The target is the general secretion pathway protein GspF from a Gammaproteobacteria bacterium.

Target sequence: MMKRPATLEKYIDLVEQALFEVEELRFSVEFDEEFMEGALNFVDILEQQLTDLLSSLKEDRYEFGNEDLPFMTIVKGQSNLILPFKGLLNLINNTHRKGLETAAE

Starting minibinder sequence: SSLYMSYWYSDEEGEEEFGENFFRGSVLVDESMKDLIDKVYSILLEPAIKHGVELESEPDEFLGKPKHRFAFEGIDVSVLFDIVSRVRALVQ

Modelled complex:
Amino acid sequence: MMKRPATLEKYIDLVEQALFEVEELRFSVEFDEEFMEGALNFVDILEQQLTDLLSSLKEDRYEFGNEDLPFMTIVKGQSNLILPFKGLLNLINNTHRKGLETAAE
Amino acid sequence: SSLYMSYWYSDEEGEEEFGENFFRGSVLVDESMKDLIDKVYSILLEPAIKHGVELESEPDEFLGKPKHRFAFEGIDVSVLFDIVSRVRALVQ
Repeated sequence: MMKRPATLEKYIDLVEQALFEVEELRFSVEFDEEFMEGALNFVDILEQQLTDLLSSLKEDRYEFGNEDLPFMTIVKGQSNLILPFKGLLNLINNTHRKGLETAAE
Repeated sequence: SSLYMSYWYSDEEGEEEFGENFFRGSVLVDESMKDLIDKVYSILLEPAIKHGVELESEPDEFLGKPKHRFAFEGIDVSVLFDIVSRVRALVQ
């Protein structure tokens, strides 16, 4: 079981890691377009949705909630081969829905 | 975070789709963290010399901040797991 972050700072780190994964995915799409064609449809959208989340966290506008984050539509629609960091995105979403890990609070 | 890491490797499903076993990875380190950059380079140098891992090392930028980026790829996934384990140990 993946452990949810215990602090807002560590939650921000997870979202920044996710943005790094998107940058690496975009690089792969540009080099392997024949095999990565499916990623062309969602990479910009995923990047924007994660950027919006990161901004809300850093600008103190973010609220935890009971519904999936917008990028979960992408997560549910793609294979692990095309989107290899689903586990990280699931962790970010689980943190959104369940809050920070209670051990620090 | 001072360091980000991303990696991907073919498994049985990926080998079927791409026709080969391989791995790819990247490590991104704050440009200011010179000792950490040196340590990551040291971890990657042995695989590059001994295990046929292709290694690139270059300046980069992420989220508006200067970084140093390592990119590596190879075919023996056990080498990837060793690299990942050693990099994780640096930032525990």

The structures, and whether each change helps or hurts binding, are computed predictions that no measurement has confirmed.

## Round 1: positions 10, 17 and 73

What comes of mutating the binder's serine 10 to proline, glutamate 17 to tyrosine and glutamate 73 to arginine? Of these, only Glu17 has a steady partner, the target's Leu81.

The design ranks higher, and all three mutations are kept. Tyr17 lies against target Phe35, and Pro10 grazes Leu81, while Arg73 makes no lasting contact. Binder Arg69 gains target Phe27, and binder Ser1 loses its backbone hydrogen bond to target Asp13. A ring probably suits the hydrophobic Phe35–Leu81 patch better than a carboxylate, though no mutation is tested alone.

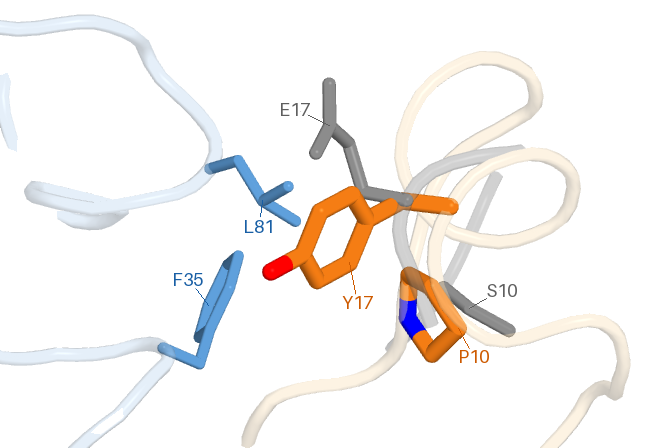
Glutamate 17 to tyrosine and serine 10 to proline, with old side chains gray, new ones orange, and target Phe35 and Leu81 blue. Here and below, any dashes link polar atoms that lie close in one sampled model; the description keeps to bonds found in a majority of the models.

## Round 2: position 62

Binder Phe62 rests on the target's Leu19 and Phe20. What does phenylalanine 62 to valine do?

It ranks far below the best design so far and is dropped. Val62 only brushes target Glu23. Valine is hydrophobic too, but seems too short to reach the surface the ring covers.

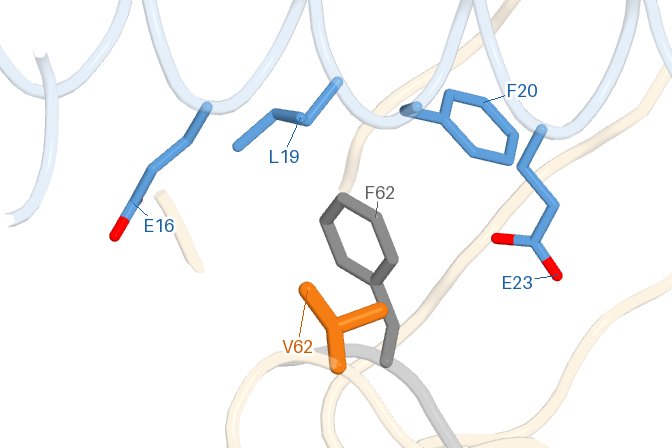
Phenylalanine 62 to valine, near target Leu19, Phe20 and Glu23.

## Round 3: position 24

How does the binder fare with arginine 24 to asparagine, where the arginine hydrogen-bonds to target Ser28?

It ranks far worse, so Arg24 stays. Asn24 finds no steady partner, the binder shifts, and its Ser26 and Arg69 stop packing against target Glu24 and Phe27, respectively. Arginine's reach may help hold the binder in position.

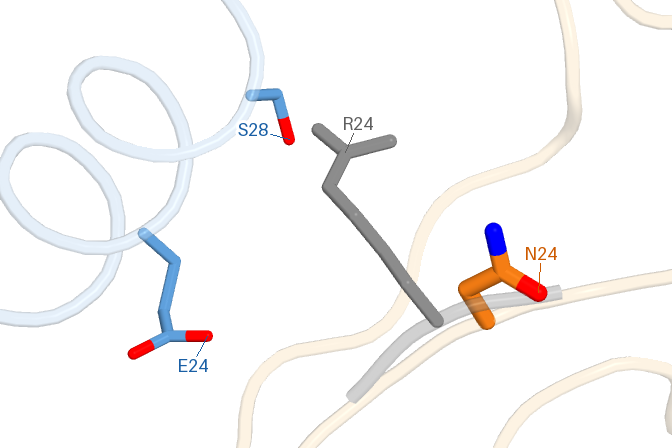
Arginine 24 to asparagine, with target Glu24 and Ser28.

## Round 4: positions 14 and 24

What about glycine 14 to histidine with arginine 24 to isoleucine? Binder Gly14 skims target Leu81, and Arg24 bonds to target Ser28.

The pair ranks lower and is set aside. His14 settles against Leu81, but Ile24 hardly reaches Ser28, and its side chain cannot hydrogen-bond. Losing the arginine plausibly outweighs the added packing.

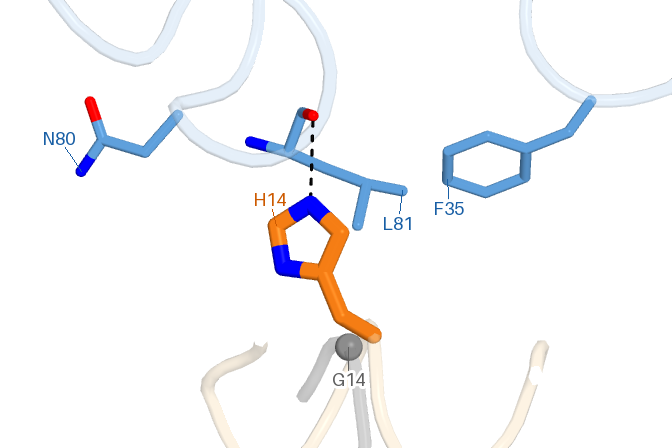
Glycine 14 to histidine, beside target Phe35, Asn80 and Leu81.

## Round 5: position 62

What follows from phenylalanine 62 to aspartate, where the binder covers target Leu19 and Phe20?

This mutation is expected to reduce affinity sharply and is not kept. The binder can no longer be placed reliably. Aspartate likely gives up the hydrophobic contact while bringing negative charge near target Glu16 and Glu23.

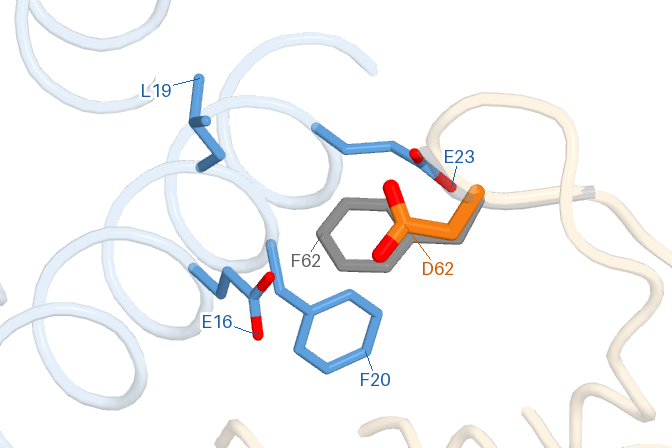
Phenylalanine 62 to aspartate, overlaid on the earlier pose, with target Glu16, Leu19, Phe20 and Glu23.

## Round 6: positions 28 and 63

Binder Leu28 touches target Phe20, and Leu63 lies against target Glu16 and Leu54. What happens with leucine 28 to tyrosine and leucine 63 to arginine?

The variant ranks much lower, and both leucines remain. Its modelled position is too uncertain to show contacts. Larger, more polar side chains may fit these sites poorly, but either mutation could be responsible.

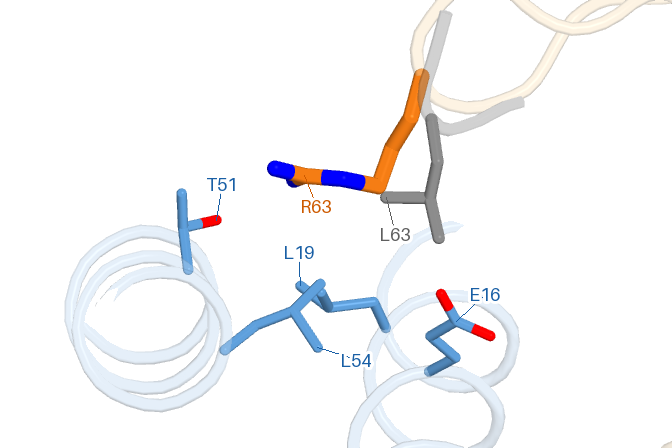
Leucine 63 to arginine, among target Glu16, Leu19, Thr51 and Leu54.

## Round 7: positions 14 and 60

What is the effect of glycine 14 to phenylalanine and aspartate 60 to threonine? Binder Gly14 just grazes target Leu81, and Asp60 sits near the similarly charged target Glu23.

Together they are expected to enhance affinity, and both carry forward. Phe14 covers target Phe35 and Leu81, while Thr60 has no steady contact. Binder Ser1 regains its bond to target Asp13, though binder Trp8 and Ser26 lose their packing with target Leu81 and Glu24, respectively. The gain could come from covering the hydrophobic patch, relieving charge repulsion, or both.

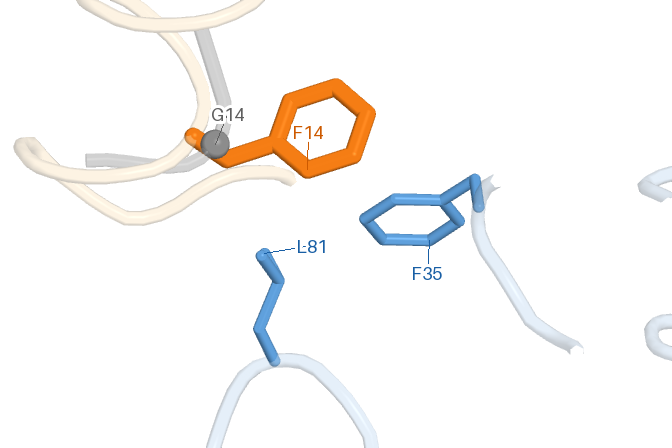
Glycine 14 to phenylalanine, with target Phe35 and Leu81.

## Round 8: positions 4, 11 and 69

How do tyrosine 4 to alanine, aspartate 11 to isoleucine and arginine 69 to glutamate fare? Binder Tyr4 hydrogen-bonds to target Glu16 and lies along Glu16, Gln17 and Phe20. Binder Asp11 has no steady partner, while Arg69 forms a salt bridge with target Glu24 and leans on Phe27.

They rank far worse and are discarded. No dependable binding arrangement emerges. Alanine presumably loses the ring's contacts, and Glu69 may repel target Glu24, but the effects cannot be separated.

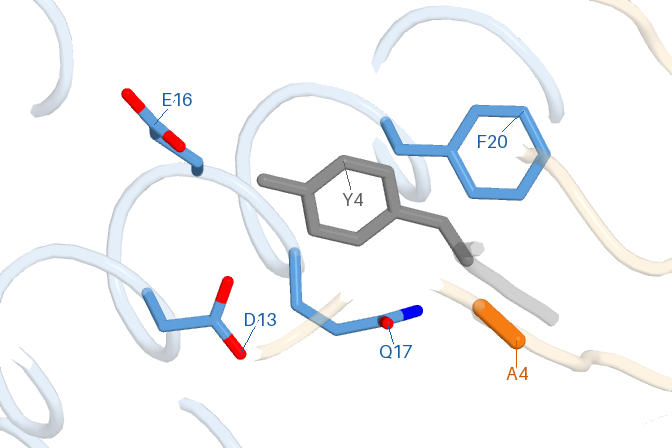
Tyrosine 4 to alanine, overlaid on the earlier pose, with target Glu16, Gln17 and Phe20.

## Round 9: positions 6, 18 and 26

Binder Ser6 touches target Phe20 and hydrogen-bonds to Glu21, binder Phe18 meets target Phe35, and binder Ser26 hydrogen-bonds to target Glu24. What do serine 6 to aspartate, phenylalanine 18 to leucine and serine 26 to proline bring?

The result ranks far lower and is dropped. Its placement on the target is uncertain. Asp6 could repel Glu21, and proline, lacking a backbone amide hydrogen, could disturb the binder's second strand.

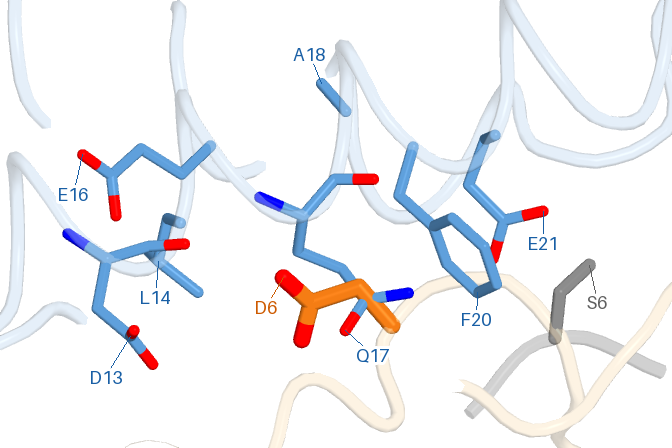
Serine 6 to aspartate, overlaid on the earlier pose, near target Gln17, Phe20 and Glu21.

## Round 10: position 4

What does tyrosine 4 to arginine do? The binder's tyrosine hydrogen-bonds to target Glu16 and contacts Glu16, Gln17 and Phe20.

The variant ranks better and becomes the best design so far. Arg4 still packs against Glu16 and Phe20, forms salt bridges with target Asp13 and Glu16, and hydrogen-bonds to Gln17 and the Asp13 backbone. Binder Ser1 releases Asp13, and binder Arg73 now meets target Phe31. Arginine seems to suit this acidic stretch by adding positive charge while its long stem preserves packing.

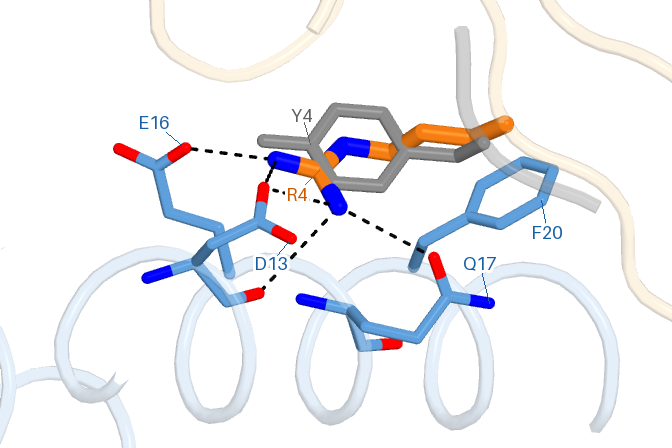
Tyrosine 4 to arginine, with target Asp13, Glu16, Gln17 and Phe20.

## Round 11: positions 4, 61 and 63

What comes of arginine 4 to isoleucine, glutamate 61 to aspartate and leucine 63 to tyrosine? In the binder, Arg4 engages target Asp13, Glu16, Gln17 and Phe20, Glu61 brushes target Glu23, and Leu63 touches target Glu16 and Leu54.

The set ranks much worse and is not kept. Ile4 retains only Phe20, and Asp61 has no lasting contact. Tyr63 meets target Leu19 and hydrogen-bonds to Glu47. Binder Ser26 gains packing with target Phe20 and Glu24, and binder Lys65 a salt bridge to Glu16. These additions apparently cannot replace Arg4's polar network.

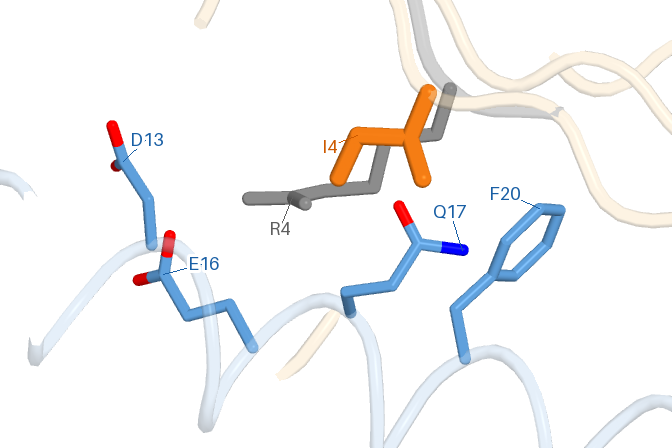
Arginine 4 to isoleucine, beside target Asp13, Glu16, Gln17 and Phe20.

## Round 12: positions 4, 8 and 73

Binder Arg4 bridges target Asp13 and Glu16, Trp8 rests on target Pro84, and Arg73 on target Phe31. What about arginine 4 to tyrosine, tryptophan 8 to tyrosine and arginine 73 to glutamate?

They are expected to reduce affinity greatly, and none is retained. Tyr4 resumes its former contacts without salt bridges, Tyr8 keeps Pro84, and Glu73 leaves Phe31. Undoing round 10 likely explains part of the loss, and extra negative charge may also hurt against this acidic target.

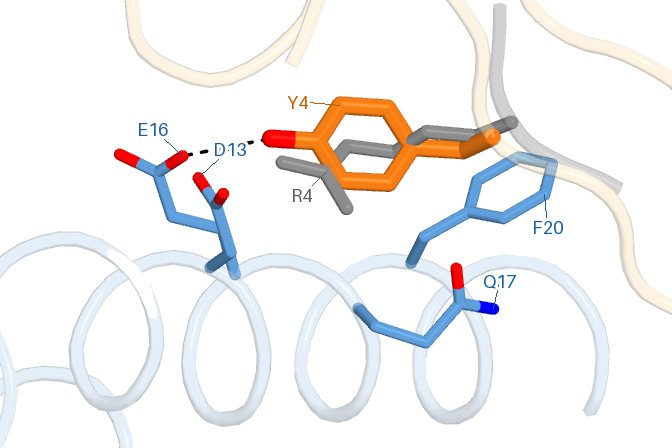
Arginine 4 to tyrosine, with target Asp13, Glu16, Gln17 and Phe20.

## Round 13: positions 18 and 28

How does the binder respond to phenylalanine 18 to leucine and leucine 28 to phenylalanine? Its Phe18 now has no steady partner, while Leu28 touches target Phe20.

It ranks far lower, so neither is kept. Leu18 skims target Phe35, Phe28 contacts target Phe20 and Glu23, and binder Ser26 gains packing with target Glu24. These contacts do not explain the drop.

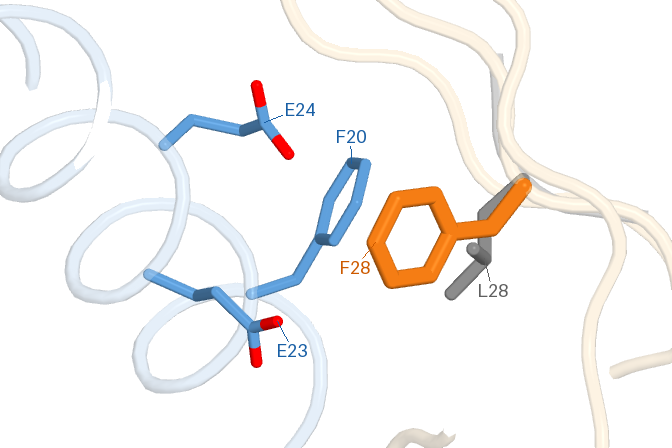
Leucine 28 to phenylalanine, near target Phe20, Glu23 and Glu24.

## Round 14: positions 6 and 18

Binder Ser6 sits against target Phe20 and Glu24 and hydrogen-bonds to Glu21, while binder Phe18 lacks a lasting contact. What follows from serine 6 to arginine with phenylalanine 18 to methionine?

The pair ranks far worse and is set aside. Arg6 packs against the same residues and forms a salt bridge with Glu21, Met18 finds no steady partner, and binder Phe14 loses target Phe35. Arginine may be too bulky here despite its favorable charge, though methionine could also contribute.

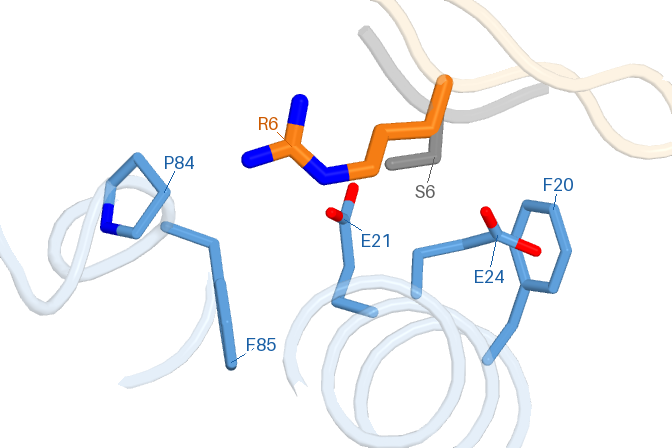
Serine 6 to arginine, among target Phe20, Glu21, Glu24, Pro84 and Phe85.

## Round 15: position 5

What happens with methionine 5 to asparagine, where the binder makes a backbone hydrogen bond to target Gln17?

A large reduction in affinity is expected, and Met5 stays. The bond disappears and the binder shifts. Its Arg4 loses the backbone of target Asp13, and its Phe14 leaves target Phe35 and Leu81. Methionine's side chain may support the binder's own fold and so position the first strand.

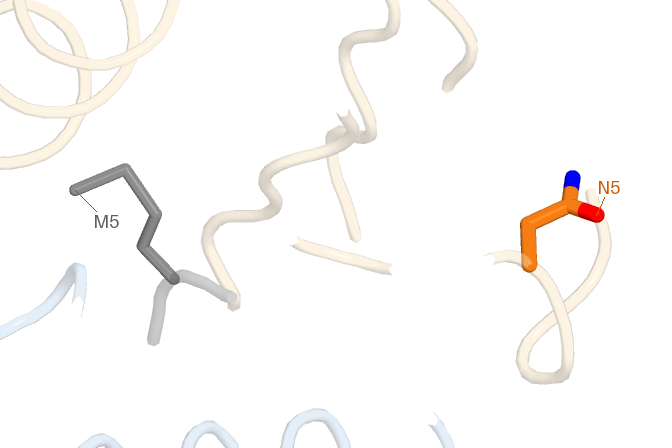
Methionine 5 to asparagine, with the old binder overlaid on the new pose and no target residue near enough to draw.

## Round 16: position 26

Binder Ser26 hydrogen-bonds to target Glu24. What does serine 26 to lysine do?

It ranks lower and is dropped. Lys26 packs against Glu24 and forms a salt bridge with it, but binder Arg69 and Arg73 lose target Phe27 and Phe31, respectively. Lysine may crowd or repel Arg69, which already pairs with that glutamate.

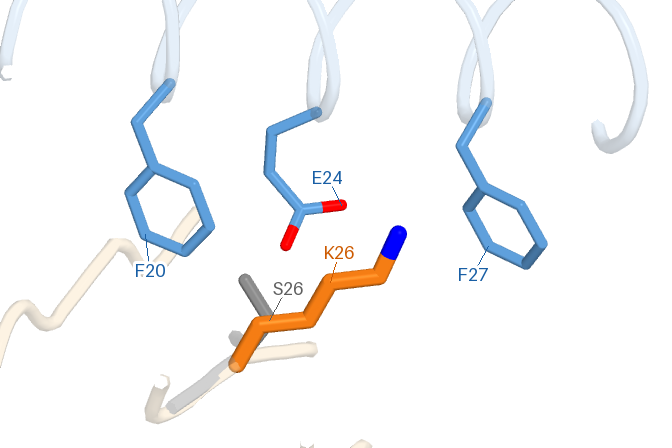
Serine 26 to lysine, with target Phe20, Glu24 and Phe27.

## Round 17: positions 4, 47 and 85

How do arginine 4 to tyrosine, proline 47 to alanine and serine 85 to aspartate fare? Of these binder residues, only Arg4 steadily engages the target, at Asp13, Glu16, Gln17 and Phe20.

The variant ranks worse than the best design so far and is not kept. Tyr4 contacts Glu16, Gln17 and Phe20 without salt bridges, Ala47 and Asp85 gain no partners, and binder Arg73 loses target Phe31. Given round 10, losing Arg4 is the likeliest cause.

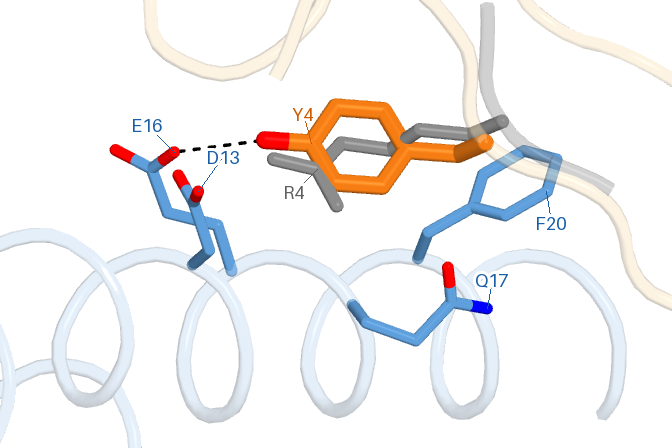
Arginine 4 to tyrosine, beside target Asp13, Glu16, Gln17 and Phe20.

## The overall best

Which design comes out on top? The one from round 10, which ranks far higher than the start and has a confidently predicted interface. It carries Arg4, Pro10, Phe14, Tyr17, Thr60 and Arg73.

Final sequence: SSLRMSYWYPDEEFEEYFGENFFRGSVLVDESMKDLIDKVYSILLEPAIKHGVELESEPTEFLGKPKHRFAFRGIDVSVLFDIVSRVRALVQ

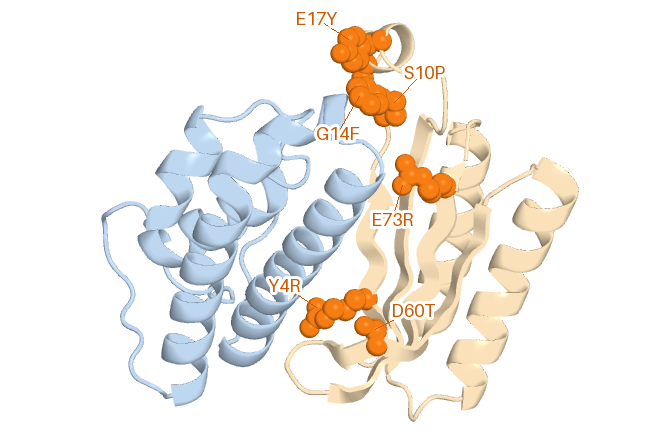
The final complex, with the target pale blue, the binder pale orange and side chains that differ from the start as orange spheres.

What does this target want from a binder? The predictions favor hydrophobic cover for its exposed nonpolar residues: binder Phe62 and Leu28 around target Phe20, Leu63 against target Leu54, and probably a ring at binder position 14 over target Phe35 and Leu81. They also favor well-placed arginines, most clearly Arg4 facing target Asp13 and Glu16 and Arg24 reaching target Ser28. Arg69 at target Glu24 and Arg73 at target Phe31 fit that pattern, though neither is tested alone.

The predictions also favor keeping small serines at binder positions 6 and 26, and methionine at 5. They argue against shrinking Phe62, placing acidic side chains opposite the target's glutamates and, less certainly, enlarging Leu28 or Leu63. A new salt bridge is not enough by itself, since variants that gain one while losing established contacts elsewhere can still rank lower.